# A nanobody against an HNH domain protein, variant by variant

The target, an HNH domain-containing protein from Candidatus Edwardsbacteria: MFFSEQTLKKAWARAEGKCESTKVVDGRKVPCSRGLHWDKHGMLHEPEGWLARHRVQLANGIIDIAANCEVVCRECHRQATLETG

The starting binder, a 124-residue nanobody: QVQLQESGGGLVQAGDSLRLSCAASGRTSSLAAMGWFRQAPGKEREFVAGIDLIISITHYADFVKGRFTISRDNVKNTVYLQMNSLKPEDTAVYYCAARSESLGIDIPEDYDYWGQGTQVTVSS

The predicted pose of the binder on its target:
Amino acid sequence: MFFSEQTLKKAWARAEGKCESTKVVDGRKVPCSRGLHWDKHGMLHEPEGWLARHRVQLANGIIDIAANCEVVCRECHRQATLETG
Amino acid sequence: QVQLQESGGGLVQAGDSLRLSCAASGRTSSLAAMGWFRQAPGKEREFVAGIDLIISITHYADFVKGRFTISRDNVKNTVYLQMNSLKPEDTAVYYCAARSESLGIDIPEDYDYWGQGTQVTVSS
Repeated sequence: MFFSEQTLKKAWARAEGKCESTKVVDGRKVPCSRGLHWDKHGMLHEPEGWLARHRVQLANGIIDIAANCEVVCRECHRQATLETG
Repeated sequence: QVQLQESGGGLVQAGDSLRLSCAASGRTSSLAAMGWFRQAPGKEREFVAGIDLIISITHYADFVKGRFTISRDNVKNTVYLQMNSLKPEDTAVYYCAARSESLGIDIPEDYDYWGQGTQVTVSS
């Protein structure tokens, strides 16, 4: 299940080319804000590579709107994958 | 379900060109990416080129730089790999792959569907 190009473009515009995930620094959540490139979508071996993450994941289907689409860098994606594993 | 069928492999000389094709059939509207991987004997399968089907962007491994071009025919659901200036080190089985999730395009473990592969042999 994947977001449409229209949804990706809206989420990307909101993100302003930066990772929208958070990290913990001194007990506080702060934005990651890692710089990304649009044309590096899905390139996880690239430093500016990124994915669209679901805020709400359906078992069968997708909520295909920008509010559900989080722009994340490869490192934040990796950390989330490890935490859910 | 998606089925992939590669064609176009063969034996060529160094410096020659070759064009691989991958015809996709089944639920192809559910695909987020298609790509080419290759595997030489005794080596791990490696990314060659990919197309992000959501935003229509192409990606290439560093070793390909300028020699190979990935493209697609949306009407036929076919992806091509044009390989120019072939070298003996390009000798491998080339696999077409496709995935339905929005995950890593350069990660072979993220691909759901694989062709059976087509042999490309480049003699010096």

The site combines the target's N-terminal residues and adjoining helix with its loop from W38 to E46. The binder's CDR1 lies by target F2, CDR2 spans the helix and the first part of the loop, and CDR3 runs along target H41 to H45. Numbering is sequential along each chain and follows no antibody scheme. Nothing here is measured: every structure and outcome is a prediction.

## 1. A32->G/D52->L/I105->F

The predicted verdict on A32->G/D52->L/I105->F is greatly reduced binding. In the starting binder, A32 rests against target F2, D52 hydrogen-bonds to target H41, and I105 lies on target G42, bonded backbone to backbone. Leucine cannot supply aspartate's hydrogen bond, but the variant has no reliable pose, and any of the mutations could be responsible.

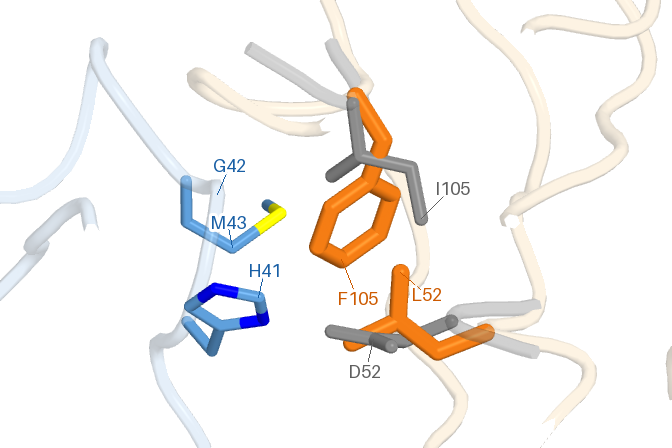
I105->F and D52->L laid onto the earlier pose by target H41, G42 and M43, with old side chains gray, new ones orange and the target blue. Throughout, dashed lines are the polar contacts of just the one model drawn; only those that persist from model to model count as bonds in the text.

## 2. I57->V/E101->L/D106->G

I57->V/E101->L/D106->G is expected to weaken binding severely. Binder I57 originally touches target D39, E101 hydrogen-bonds to the backbone of target M1, and D106 to target L44 and H45. Removing both carboxylates plausibly costs those bonds, though no trustworthy complex emerges to confirm it.

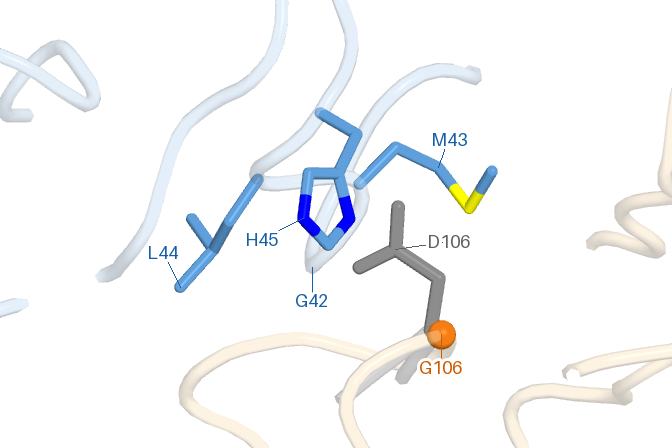
D106->G laid onto the earlier pose by target M43, L44 and H45.

## 3. S100->R

With S100->R, the binder is predicted to grip far more loosely than the best design so far. Its S100 only grazes target M1 and F2, so lost contacts hardly explain why the arginine variant finds no dependable pose.

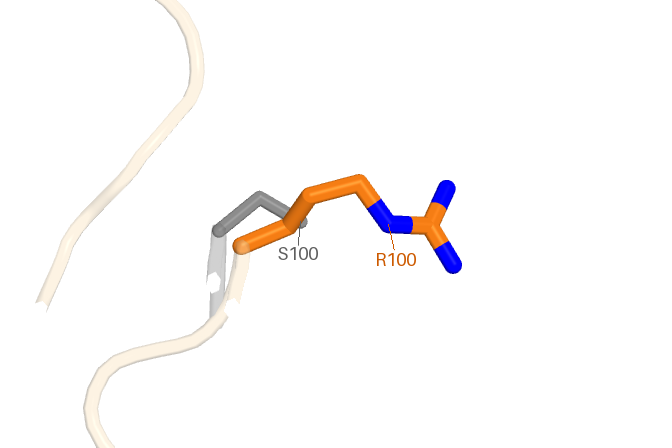
S100->R, with no target residue near enough to draw.

## 4. S100->M

The computed effect of S100->M on binding is strongly negative. Uncharged methionine leaves the pose unresolved just as arginine does, which suggests that size matters more than charge. A small residue here may help CDR3 hold its shape.

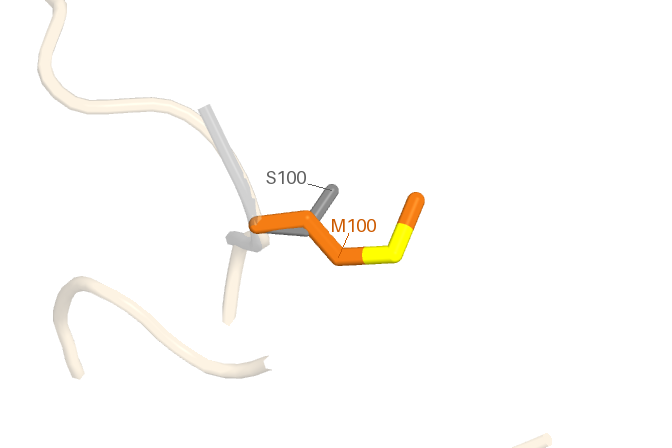
S100->M, with no target residue within drawing range.

## 5. S100->Y/S102->A/I105->V

Upon S100->Y/S102->A/I105->V, the modelled complex forms far less readily. The binder loses the S102 hydroxyl that bonds to target H41, shortens the side chain on target G42, and again enlarges position 100. That enlargement could suffice, but the placement is too uncertain to tell.

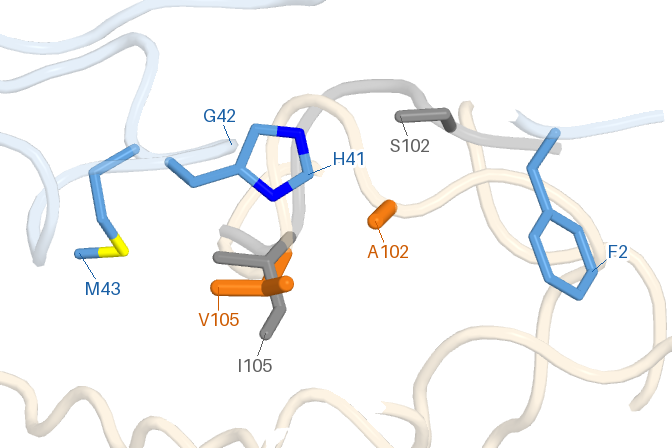
S102->A and I105->V laid onto the earlier pose by target F2, H41, G42 and M43.

## 6. L31->T

Introduced into this binder, L31->T has essentially no effect on predicted binding. Leucine and threonine both merely brush target F2, so this CDR1 position seems peripheral. The starting design stays the best so far.

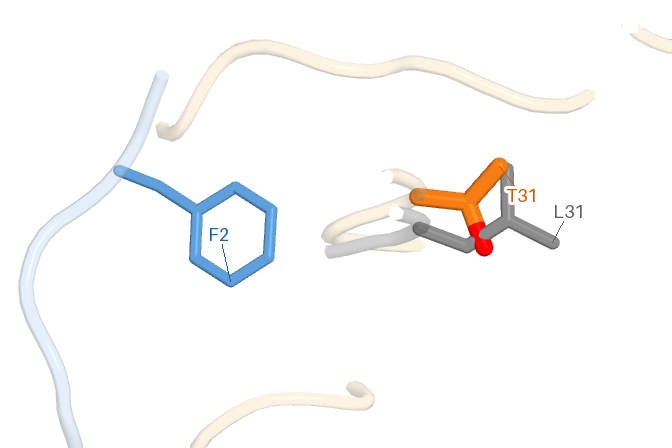
L31->T beside target F2.

## 7. D52->R/I54->L/G104->L

The computed verdict on D52->R/I54->L/G104->L is sharply reduced binding, with no credible pose. Binder D52, the partner of target H41, reverses its charge. I54, which sits against target F2, E5 and L8, changes shape, while G104 gains bulk where it skims target G42, L44 and L51. These effects cannot be separated.

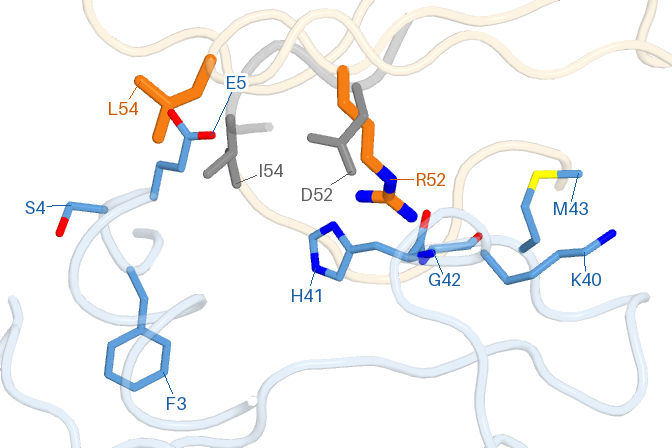
I54->L and D52->R laid onto the earlier pose by target F3, E5, K40 and H41.

## 8. S30->H/I57->V/E101->P

S30->H/I57->V/E101->P is predicted to weaken binding greatly. Beforehand, binder S30 is marginal to target F2, I57 touches target D39, and E101 bonds to target M1. Proline cannot make that side-chain bond and may distort CDR3, but without a settled pose the cause stays open.

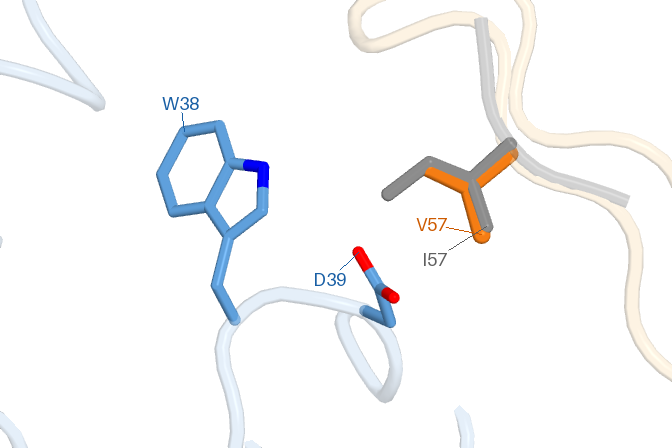
I57->V beside target W38 and D39.

## 9. I57->T

Once I57->T is made, the binder is expected to grip more tightly than the best design so far. Isoleucine presses against target D39, whereas threonine makes only light contact. A smaller, polar side chain probably suits this acidic neighbor better than a hydrocarbon does. T57 is carried forward.

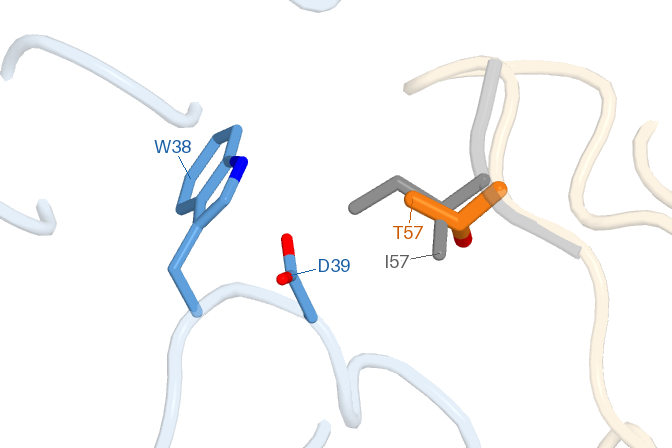
I57->T beside target W38 and D39.

## 10. L31->T/R99->L/S102->M

The predicted effect of L31->T/R99->L/S102->M is strongly positive. Binder M102 lies against target H41, replacing serine's hydrogen bond with packing, which suits methionine's flexible, nonpolar chain. T31 still only brushes target F2, and position 99 has no lasting target contact before or after. Elsewhere, binder I54 leaves target L8, and D106 loses its bond to the target's H45 side chain.

L31->T alone was neutral, which points toward M102 or an indirect effect of L99, though neither is isolated. All three mutations join T57 in the best design so far.

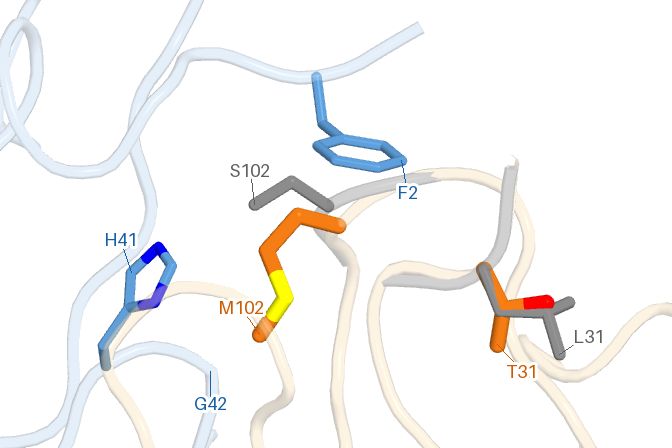
S102->M and L31->T by target F2, H41 and G42.

## 11. D106->I

Upon D106->I, the complex is predicted to form much less readily. Isoleucine still touches target M43 and H45, but cannot reproduce aspartate's hydrogen bonds to the backbone of target L44 and H45. The losses spread: binder F47 leaves target M43, H59 loses its bond to the target's D39 backbone, and I107 leaves target L44. Binder M102 gains contact with target G42, apparently too little to compensate.

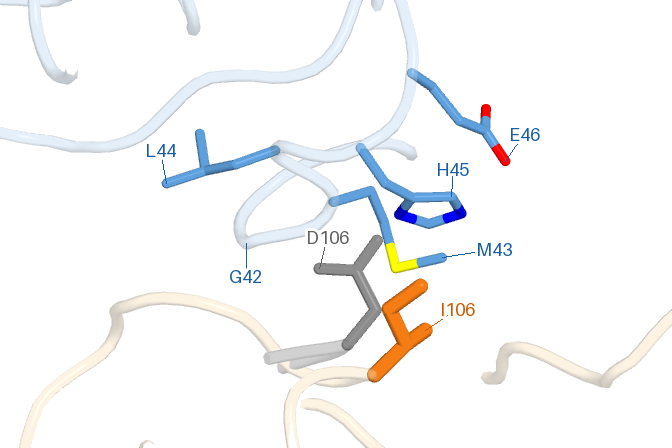
D106->I by target M43, L44 and H45.

## 12. I107->V

I107->V leaves computed binding about the same. The binder's shorter side chain keeps its contact with target L44 and gives up H45, suggesting that L44 is the more useful partner. I107 is retained.

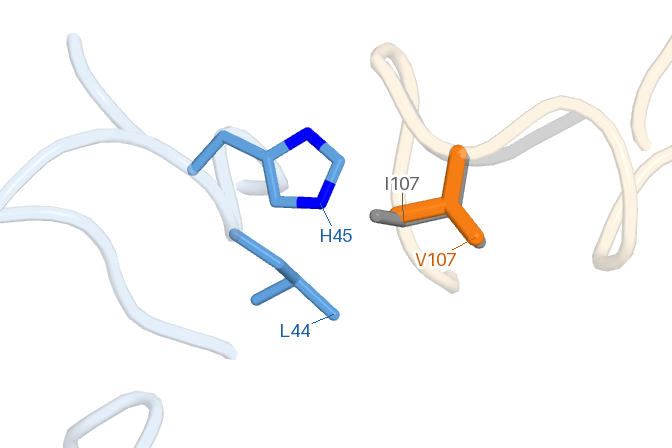
I107->V beside target L44 and H45.

## 13. E101->R/L103->I/D106->E

The modelled verdict on E101->R/L103->I/D106->E is much weaker binding. Binder position 101 loses its faint contact with target M1, while 103 settles more closely onto target L51. E106 keeps the backbone hydrogen bonds and adds one to the target's H45 side chain, but no longer packs against L44, and binder F47 leaves target M43. The longer glutamate may shift the fit, or the other mutations may be responsible.

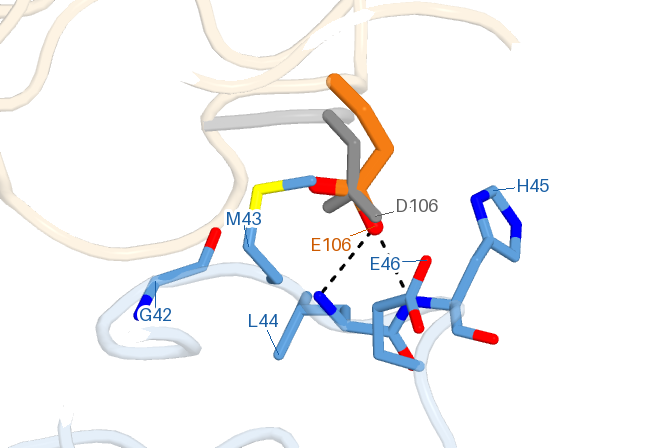
D106->E by target M43, L44 and H45.

## 14. D52->T/E101->Q/I105->S

D52->T/E101->Q/I105->S is expected to weaken binding drastically, and no reliable pose remains. The binder gives up the carboxylate bonded to target H41 and the nonpolar side chain covering target G42 and M43. Either seems likelier to matter than E101, which by now hardly reaches target M1.

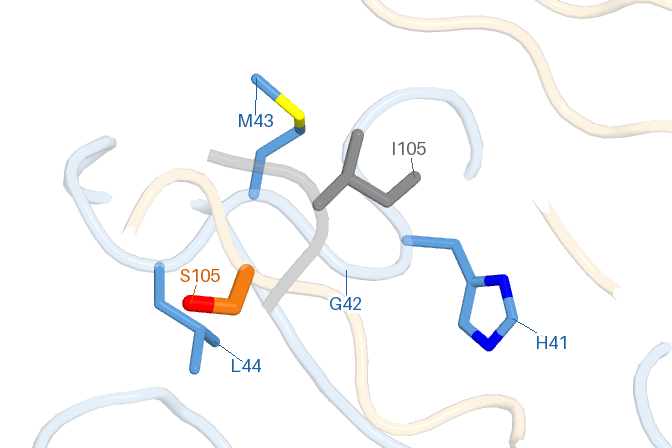
I105->S laid onto the earlier pose by target H41, G42, M43 and L44.

## 15. S29->F/D106->I/I107->L

With S29->F/D106->I/I107->L, the predicted grip is far looser than that of the best design so far. Binder I106 again lacks the backbone bonds, and F47 and H59 lose the same contacts as in variant 11. L107 drops away from target L44 and H45, position 29 stays clear of the target, and I54 regains target L8. D106->I alone could account for a large loss.

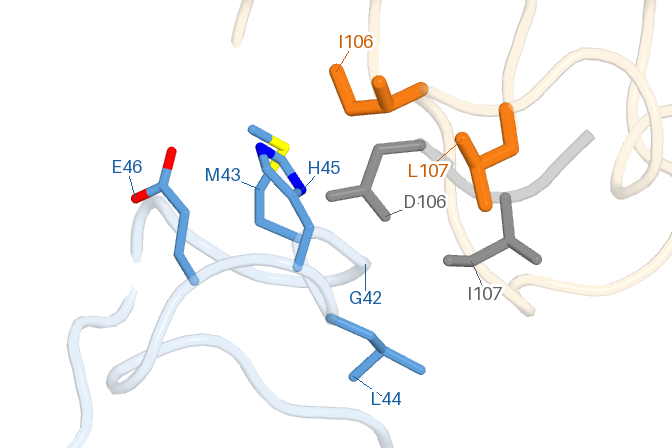
D106->I and I107->L by target M43, L44 and H45.

## 16. D52->E/I105->M/D106->G

The computed effect of D52->E/I105->M/D106->G is heavily negative. The binder lengthens its partner for target H41, reshapes the side chain over target G42 and M43, and deletes the one bonded to target L44 and H45. That deletion is a likely cause, though there is no convincing pose to check.

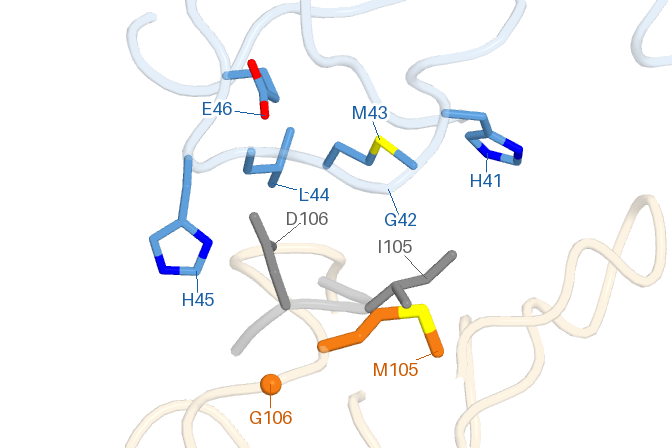
D106->G and I105->M laid onto the earlier pose by target H41 to E46.

## 17. D106->L

Upon D106->L, the modelled complex forms far less readily. Leucine resembles aspartate in shape but cannot accept hydrogen bonds, and it touches only target M43. Binder F47 and I105 lose target M43, and I107 loses target L44, although M102 gains target G42. Shape alone appears insufficient here.

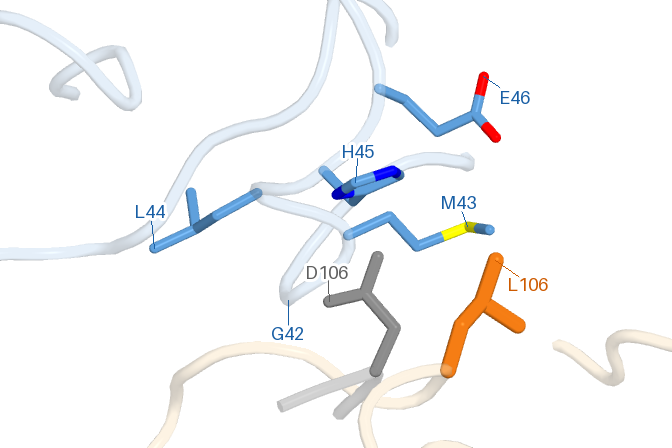
D106->L by target M43, L44 and H45.

## 18. D106->T

Introduced into this binder, D106->T impairs predicted binding, though less than isoleucine or leucine does. Threonine touches target M43 and hydrogen-bonds to the H45 side chain, but misses the backbone bonds. Binder F47 again leaves target M43, and I107 leaves target L44. The hydroxyl seems only a partial substitute for the carboxylate.

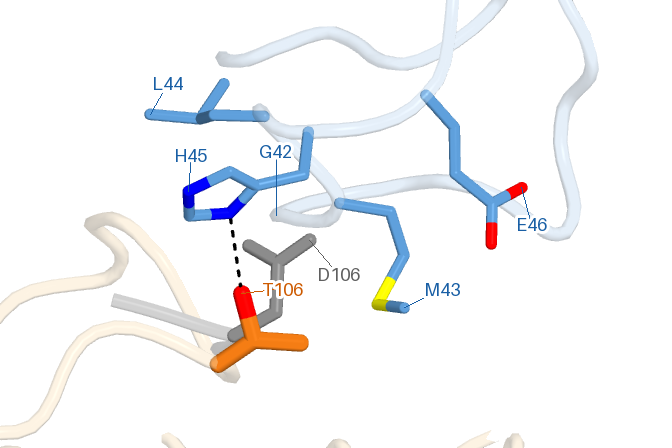
D106->T by target M43, L44 and H45.

## What this target wants from a binder

The best design overall is variant 10, carrying L31->T/I57->T/R99->L/S102->M. It is predicted to bind far better than the start, with a confidently modelled interface.

Its sequence: QVQLQESGGGLVQAGDSLRLSCAASGRTSSTAAMGWFRQAPGKEREFVAGIDLIISTTHYADFVKGRFTISRDNVKNTVYLQMNSLKPEDTAVYYCAALSEMLGIDIPEDYDYWGQGTQVTVSS

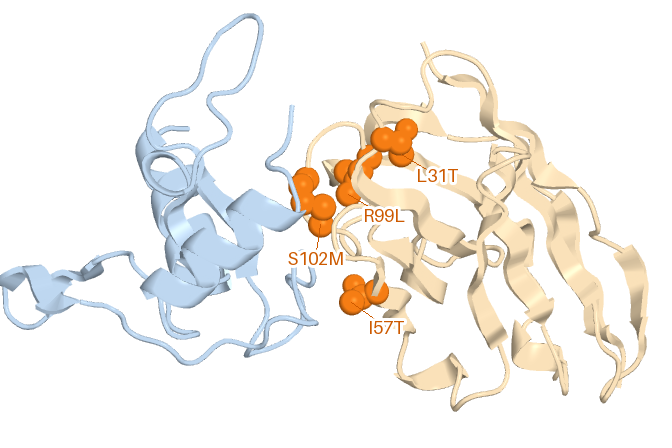
The final complex, with the target pale blue, the binder pale orange and side chains that differ from the start as orange spheres.

The predictions favor a binder that holds the target's W38 to H45 loop with backbone hydrogen bonds surrounded by packing. The clearest preference is for aspartate at binder position 106, bonded to the backbone of target L44 and H45. Isoleucine, leucine and threonine each fare worse there.

Around it, the favored design covers target M43 with F47, H59 and I105, and H59 and I105 also bond to the backbones of target D39 and G42, respectively. Position 107 takes isoleucine or valine against target L44, and small, polar threonine at 57 is preferred to isoleucine beside target D39. Target H41 meets binder D52, I55 and M102, although M102 is only tested together with T31 and L99. Binder A32 and I54 cover target F2, and I54 and I55 reach the helix at E5.

The predictions argue against large side chains at binder position 100 and nonpolar ones at 106. Keeping D52 and I105 is also prudent: every variant that alters either loses its reliable pose, though always alongside other mutations.